The target was an extradiol ring-cleavage dioxygenase LigAB LigA subunit domain-containing protein from Ktedonobacteria, or possibly one domain of it: MSWKMINRILGLASVNQNFRQQLQRDPRATLEAYGFELTSEELEAICSYASLPFLQFCRRLMEDFGQDETIQ

The starting binder was a nanobody of 118 residues: QVKLEESGGGLVQAGGSLRLSCAASGRTFDILSYGWFRQTPGKERELVAAIFLILGLTHYADSVKGRFTISRDNAKSTVYLQMNSLKPEDTAVYYCAAVLSSNFDMYWGPGTQVTVSS

This is the structural model for those sequences.
């Protein structure tokens, strides 16, 4: 997952309460509706911790994807 | 537009410390996050540390946890990387990056060399 994609997910969830609530309720449908192009593995990981308290969700996303940056 | 400029790099002995600074100018109130990345010749840039300003979330690569600390100065639009217990493996060009909340554009500084001698 790219650094830009990580920032889009976390940034949008930080400032947009509708996106944040929808993401926690139905992460797969929400990510698809907002046009995030994620692999099946990325979607399943996000879905697996979407029910955590929001800050814990953000930490898990960074733990899973923050090491694996595709930069040029 | 945001402009980033790193400083504080240089030569240091193993076990030593350096503090990198990244000064941001321009539309700095739009910055969502800062990242410190590093790159060695022939390799991809890797994330070292990040700070998400609204969330107050910090993140570190496993190779630097416990040794490096990212922080910011709210008054100066400046982010820091405190690097302690430096190892030869930390030798790289260190880049500051910022992502803007308005369009998630990514801006890079020109980089600063850090060289850790054994």
């Amino acid at each position: 997952m790219s650094w830009k994609m990580i920032n889009r997910i976390l940034g949008l969830a930080s400032v947009n309460q509708n996106f944040r609530q929808q993401l926690q309720r139905d992460p797969r449908a929400t990510l698809e509706a907002y046009g995030f192009e994620l692999t099946s593995e990325e979607l399943e990981a996000i879905c697996s911790y979407a029910s955590l308290p929001f800050l814990q969700f953000c930490r898990r996303l960074m733990e899973d994807f923050g090491q694996d940056e595709t930069i040029q | 537009q945001v402009k980033l400029e790193e400083s504080g790099g240089g030569l240091v002995q193993a076990g030593g410390s350096l503090r990198l600074s990244c000064a941001a100018s321009g539309r700095t109130f739009d910055i969502l996050s800062y990242g410190w990345f590093r790159q060695t010749p022939g390799k991809e840039r890797e994330l070292v540390a990040a700070i998400f300003l609204i969330l107050g979330l910090t993140h570190y690569a496993d190779s630097v946890k416990g040794r490096f600390t990212i922080s910011r100065d709210n008054a100066k639009s400046t982010v820091y990387l405190q690097m302690n217990s430096l190892k030869p493996e930390d030798t790289a060009v260190y880049y500051c990056a910022a992502v803007l909340s308005s369009n998630f554009d990514m801006y890079w500084g020109p980089g600063t060399q850090v060289t850790v001698s054994s």

The site comprised the target's helical residues from Trp3 to Val15 and from Phe54 to Glu63, plus a loop reaching Ile71. The nanobody's CDR1 lay against target Asn7 and Gly11, CDR2 bridged both helical stretches, and CDR3 covered target Trp3, Lys4, Asn7 and Arg8. Framework residues met the target's Trp3 and its loop.

Numbering here is sequential along each chain and follows no antibody scheme. Each variant was built on the best design so far, the incumbent, and compared with it. All structures and effects on binding were computed, not measured.

Relative to the starting design, Phe52His was predicted to bind far worse. Phe52, in CDR2, had rested against target Trp3, Leu10 and Met62, a hydrophobic patch spanning both helical stretches. The smaller, more polar histidine probably suited that patch poorly, although the variant could not be placed reliably on the target.

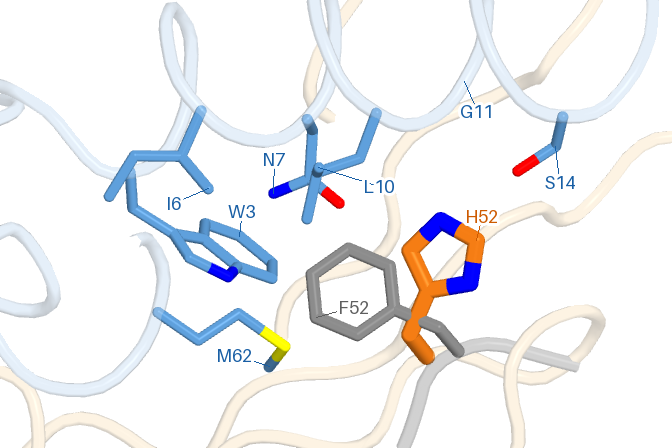
Phe52His, with the old side chain in gray, the new in orange, and target residues including Trp3, Leu10 and Met62 in blue. Dashes in these pictures mark polar contacts in a single prediction; the text follows the consensus of the predictions, so the two can differ.

Introduced into the binder, Ser33His + Leu55Gly + Val99Asn gave a severely compromised predicted affinity. Binder Ser33 had hydrogen-bonded to target Asn7, Val99 had leaned on that same asparagine, and binder Leu55 had covered target Ser14 and Phe54. No trustworthy complex emerged, so crowding near Asn7 and loss of the leucine side chain both remained possible causes.

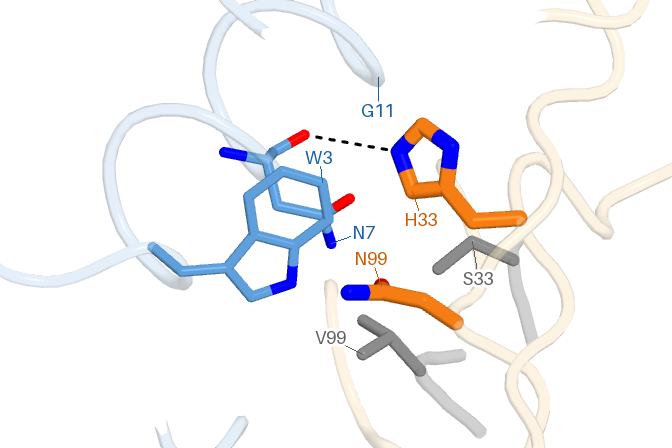
Ser33His and Val99Asn beside target Trp3, Asn7 and Gly11.

In the Phe52Leu variant, computed target binding was greatly diminished, and the binding geometry was uncertain. Leucine is also hydrophobic, which suggested that the patch at target Trp3, Leu10 and Met62 needed the size or flat face of an aromatic ring as well.

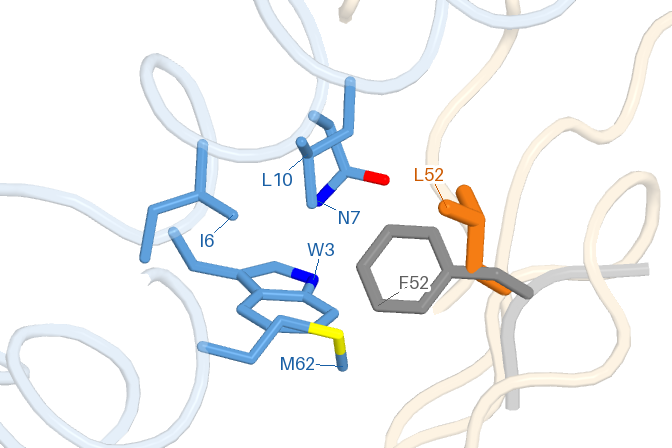
Phe52Leu among target Trp3, Ile6, Asn7, Leu10 and Met62.

Compared with the incumbent, Ala50Leu + Phe52Leu was expected to bind far worse. Ala50, also in CDR2, had touched target Trp3 with its methyl group. Enlarging it did not make up for the missing ring, and again no dependable complex formed in the model.

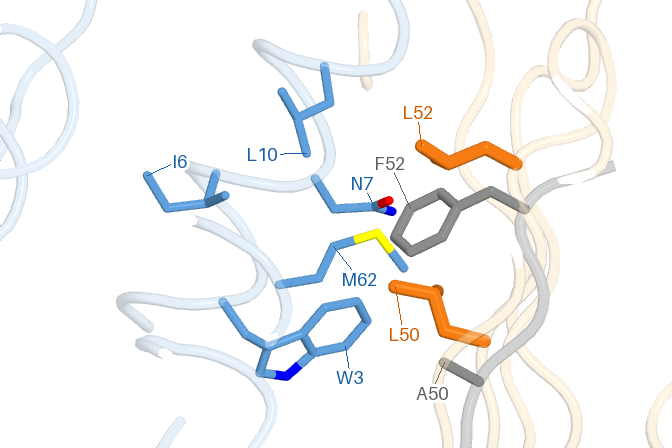
Ala50Leu + Phe52Leu near target Trp3, Leu10 and Met62.

Together, Phe29Ser + Leu55Ile + Phe104Tyr gave an improved predicted affinity, and this variant became the incumbent. Binder position 29 had no lasting target contact before or after. Ile55 kept target Phe54 and exchanged Ser14 for Cys58, while Tyr104 in CDR3 retained the ring's contacts with target Lys4, Asn7 and Arg8. A better fit of the branched isoleucine was plausible, but no single change could be credited.

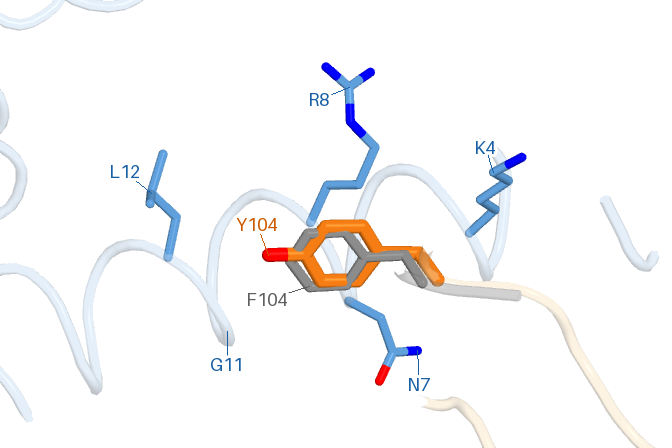
Phe104Tyr beside target Lys4, Asn7, Arg8, Gly11 and Leu12.

With Leu32Trp, modelled target binding was diminished. In the incumbent, this CDR1 leucine touched only target Gly11. Tryptophan kept that contact, reached Asn7 and Leu10, and hydrogen-bonded to Asn7, while binder Tyr104 gained target Gly11. These added contacts did not explain the loss, though the large indole may have fitted with some strain.

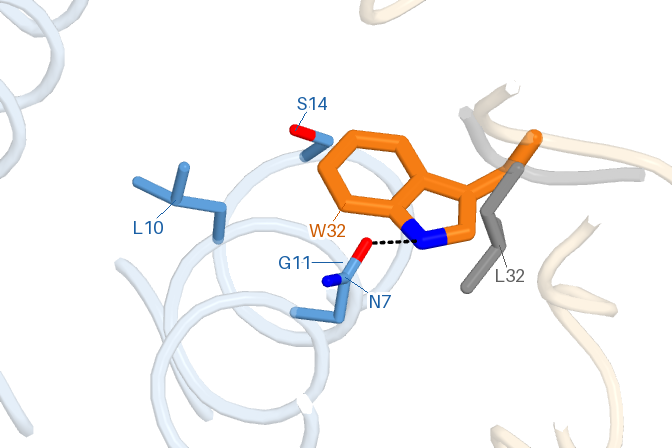
Leu32Trp facing target Asn7, Leu10, Gly11 and Ser14.

Relative to the incumbent, Met106Val was predicted to bind better, and it was carried forward. Both side chains at this CDR3 position lay against target Trp3. Elsewhere, binder Leu47 gained target Gly66, and binder Leu32 eased away from Gly11. Valine has fewer rotatable bonds than methionine, so it may have held the same partner at a lower entropic cost.

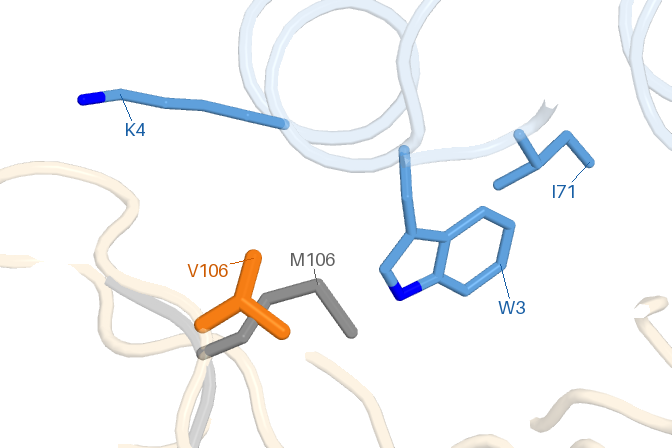
Met106Val near target Trp3, Lys4 and Ile71.

Placed in this new incumbent, Ser33Met gave a badly compromised computed affinity, with no reliable placement on the target. Methionine lacks the hydroxyl with which serine could hydrogen-bond to target Asn7, and its longer chain probably found little room there.

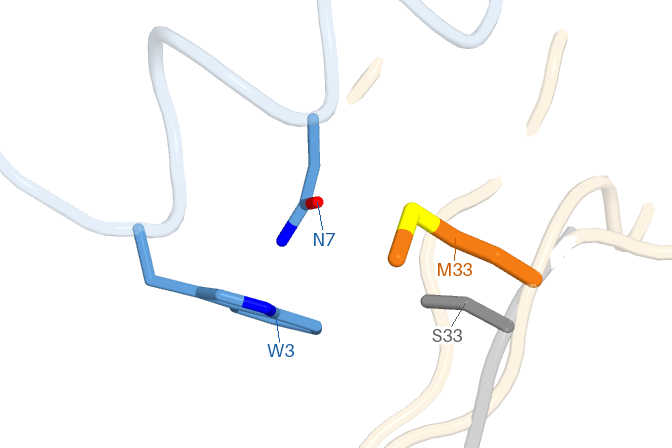
Ser33Met beside target Trp3 and Asn7.

For Phe52Ser + Leu57Val, predicted target binding fell sharply. The first change removed the ring from the hydrophobic patch, and the second shortened a CDR2 side chain that had rested on the target's Leu55, Cys58 and Arg59. Lost nonpolar surface was a likely cause, but the modelled complex was too uncertain to show it.

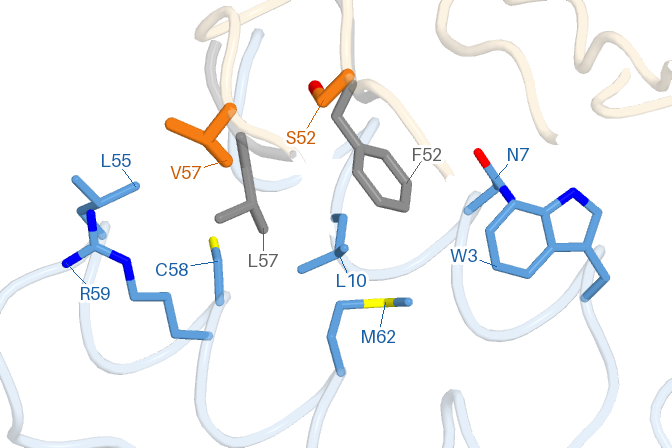
Phe52Ser + Leu57Val laid onto the earlier design's pose, near target Trp3, Leu10, Leu55, Cys58, Arg59 and Met62.

Against the incumbent, Ser33Thr + Ile55Val was expected to bind far worse. Thr33 kept the hydrogen bond to target Asn7 and, along with binder Val99, now touched target Trp3. However, binder Ala50 and Phe52 lost Trp3, Val55 lost target Cys58, and the backbone hydrogen bond between binder Tyr60 and target Gln67 disappeared. Threonine's extra methyl may have disturbed the packing around Trp3, though the shorter valine could also have been responsible.

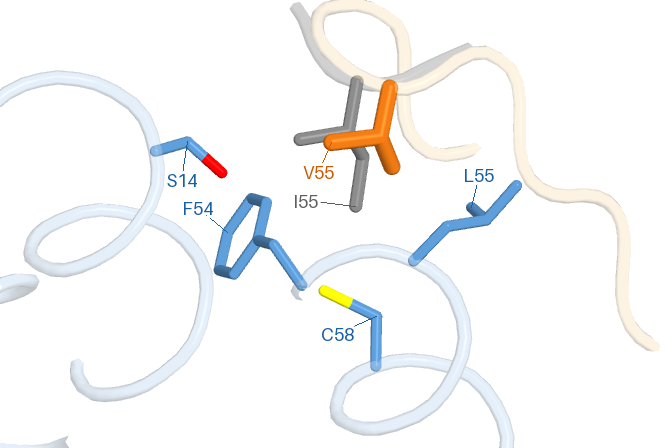
Ile55Val facing the target's Ser14, Phe54, Leu55 and Cys58.

Introduced alone, Tyr104Trp left the predicted affinity roughly conserved, so tyrosine stayed. In the incumbent, Tyr104 lay along target Lys4, Asn7 and Arg8 and hydrogen-bonded to the backbone of Leu12. Tryptophan gave up that bond but extended the packing to Gly11 and Leu12, apparently an even trade.

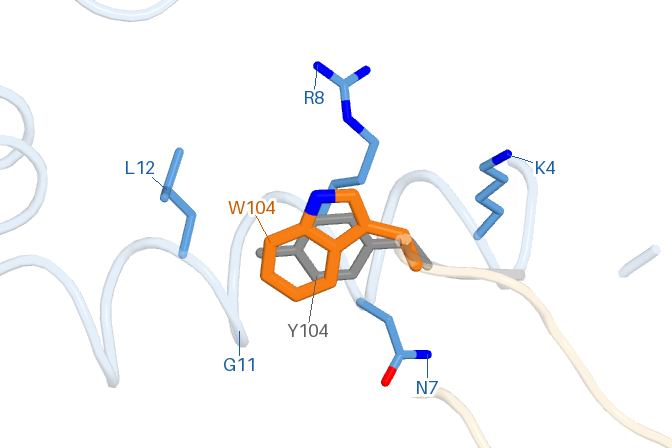
Tyr104Trp along target Lys4, Asn7, Arg8, Gly11 and Leu12.

When Phe52Leu was made in the current incumbent, computed binding was again greatly diminished. This time the contacts could be read: leucine kept target Leu10 but reached neither Trp3 nor Met62. New contacts from binder Leu32 to target Gly11 and from binder Ile54 to target Val15 did not compensate. This supported the idea that the ring served to span both helical stretches.

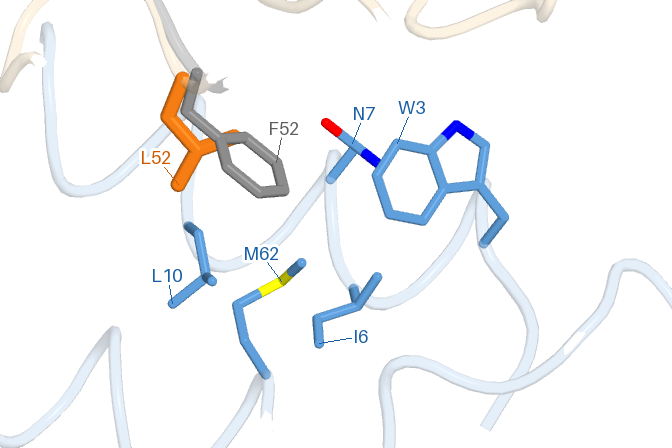
Phe52Leu with target Trp3, Ile6, Asn7, Leu10 and Met62.

Relative to the incumbent, Ile54Lys was predicted to bind about the same, and it was not kept. This CDR2 position shifted from target Ser14 to Val15, while binder Ile55 picked up Ser14 and binder Leu32 met Asn7 and Gly11. Its tolerance of a charge suggested a position at the rim, where lysine's amine could stay in water.

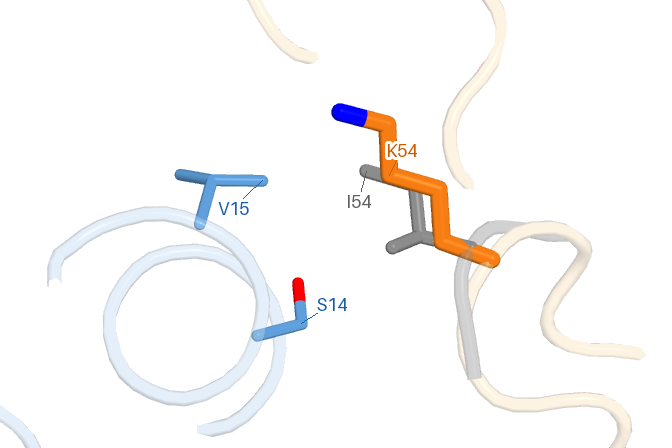
Ile54Lys beside target Ser14 and Val15.

Introduced into CDR3, Asp105Arg gave an essentially conserved modelled affinity, and the incumbent stood. Aspartate had only grazed target Lys4, and arginine found no stable partner, so the charge reversal probably had little to disrupt. Binder Glu46 also came near the like-charged target Glu69, without an evident net cost.

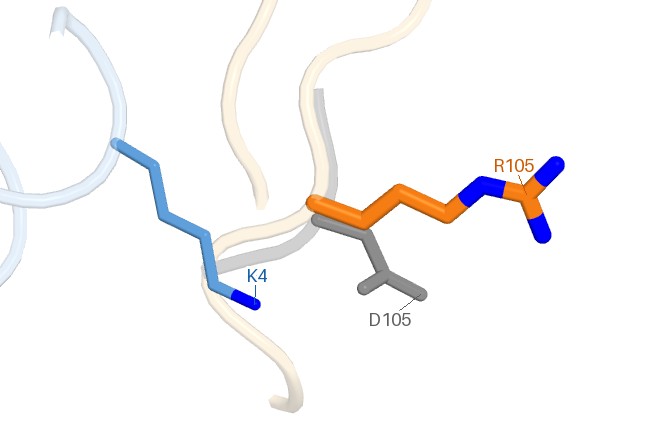
Asp105Arg near target Lys4.

In the Tyr104Asp variant, predicted target binding was strongly diminished. Aspartate still touched target Lys4 and Arg8 but lost Asn7 and the hydrogen bond to Leu12. Contacts shifted elsewhere too, with binder Leu47 leaving target Gly66 and binder Phe37 meeting target Glu69. Although the neighbouring target residues were positive, a negative charge seemed a poor substitute for a broad ring lying on the helix.

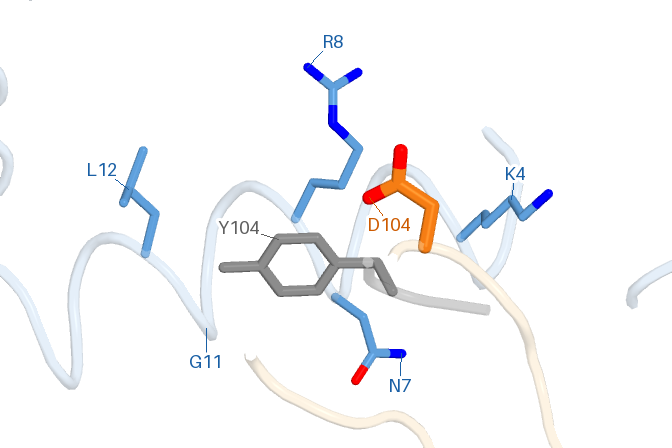
Tyr104Asp among target Lys4, Asn7, Arg8, Gly11 and Leu12.

Compared with the incumbent, Phe52Leu + Ile54Leu + Asp105Gly was expected to bind far worse, and it yielded no credible complex. Binder Ile54 had touched target Ser14, and Asp105 had scarcely reached target Lys4. Since Phe52Leu alone had been so damaging, losing the ring was probably explanation enough.

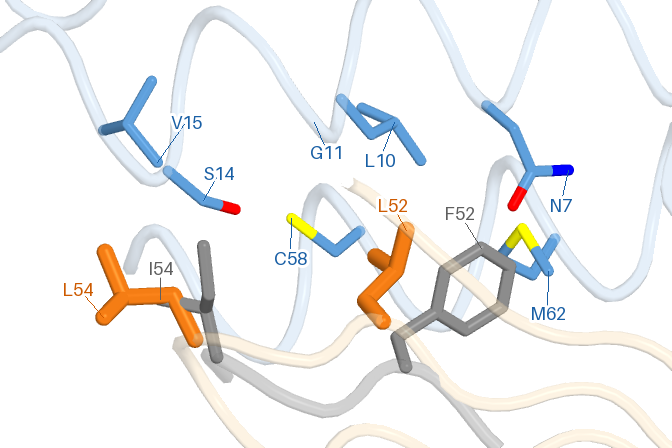
Phe52Leu and Ile54Leu near target Leu10, Ser14, Val15 and Met62.

On its own, Phe52Tyr gave a compromised predicted affinity, though the drop was milder than with leucine. Tyrosine kept target Leu10 and Met62, but a hydrogen bond replaced its packing against Trp3. That tryptophan also lost binder Leu47 and gained Ala97 and Val99, suggesting that the added hydroxyl rearranged a snug nonpolar cluster.

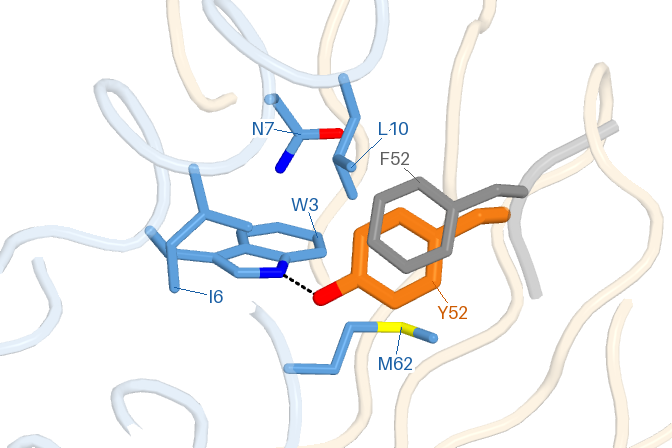
Phe52Tyr facing target Trp3, Ile6, Asn7, Leu10 and Met62.

With Leu32Phe + Thr58Ile, computed target binding was enhanced, and both changes were kept. Leu32 had only brushed target Asn7 and Gly11, whereas Phe32 settled against both and against Leu10. Binder position 58 made no steady target contact in either form. Nearby, binder Ile55 gained target Leu10 and Ser14, and Ile54 moved from Ser14 to Val15. Binder Tyr60 lost its bond to target Gln67, and Tyr104 lost target Lys4. The phenyl ring may have filled the space over Gly11 more comfortably than the bulkier indole, but it was never tested apart from Thr58Ile.

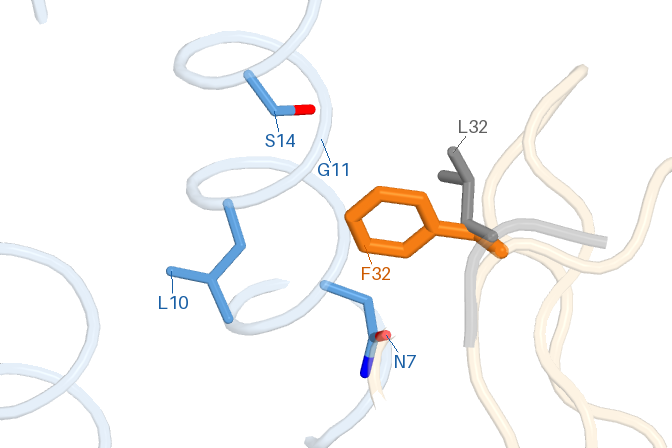
Leu32Phe beside target Asn7, Leu10, Gly11 and Ser14.

That variant was the best overall. It carried Phe29Ser + Leu32Phe + Leu55Ile + Thr58Ile + Phe104Tyr + Met106Val and was predicted to bind far better than the start, through a confidently modelled interface. Its sequence was: QVKLEESGGGLVQAGGSLRLSCAASGRTSDIFSYGWFRQTPGKERELVAAIFLIIGLIHYADSVKGRFTISRDNAKSTVYLQMNSLKPEDTAVYYCAAVLSSNYDVYWGPGTQVTVSS

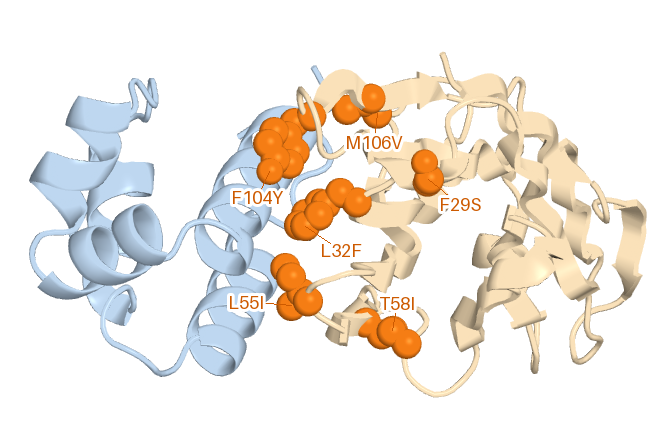
The whole final complex, with the target pale blue, the binder pale orange, and side chains that differ from the start as orange spheres.

The predictions favored a binder that surrounded target Trp3 with nonpolar side chains and laid aromatic rings along the same helix. The clearest requirement was binder Phe52, bridging target Trp3, Leu10 and Met62, with binder Phe37, Leu47, Ala50 and a compact Val106 completing the cluster around Trp3. Position 104 favored a large aromatic, either tyrosine or tryptophan, over target Asn7 and Arg8. Position 33 fared best as a small serine bonded to Asn7. Phe32 over target Gly11 and Ile55 against target Phe54 and Cys58 belonged to improved variants, though each arrived with other changes.

Binder positions 54 and 105 each tolerated a positive charge when tested, although Asp105 formed a salt bridge with target Lys4 in the final model. The predictions argued against shrinking Phe52 or making it polar, enlarging Ser33, placing tryptophan at position 32, and trading the ring at 104 for aspartate. On this surface, an extra hydrogen bond or a complementary charge was no guarantee of better predicted binding.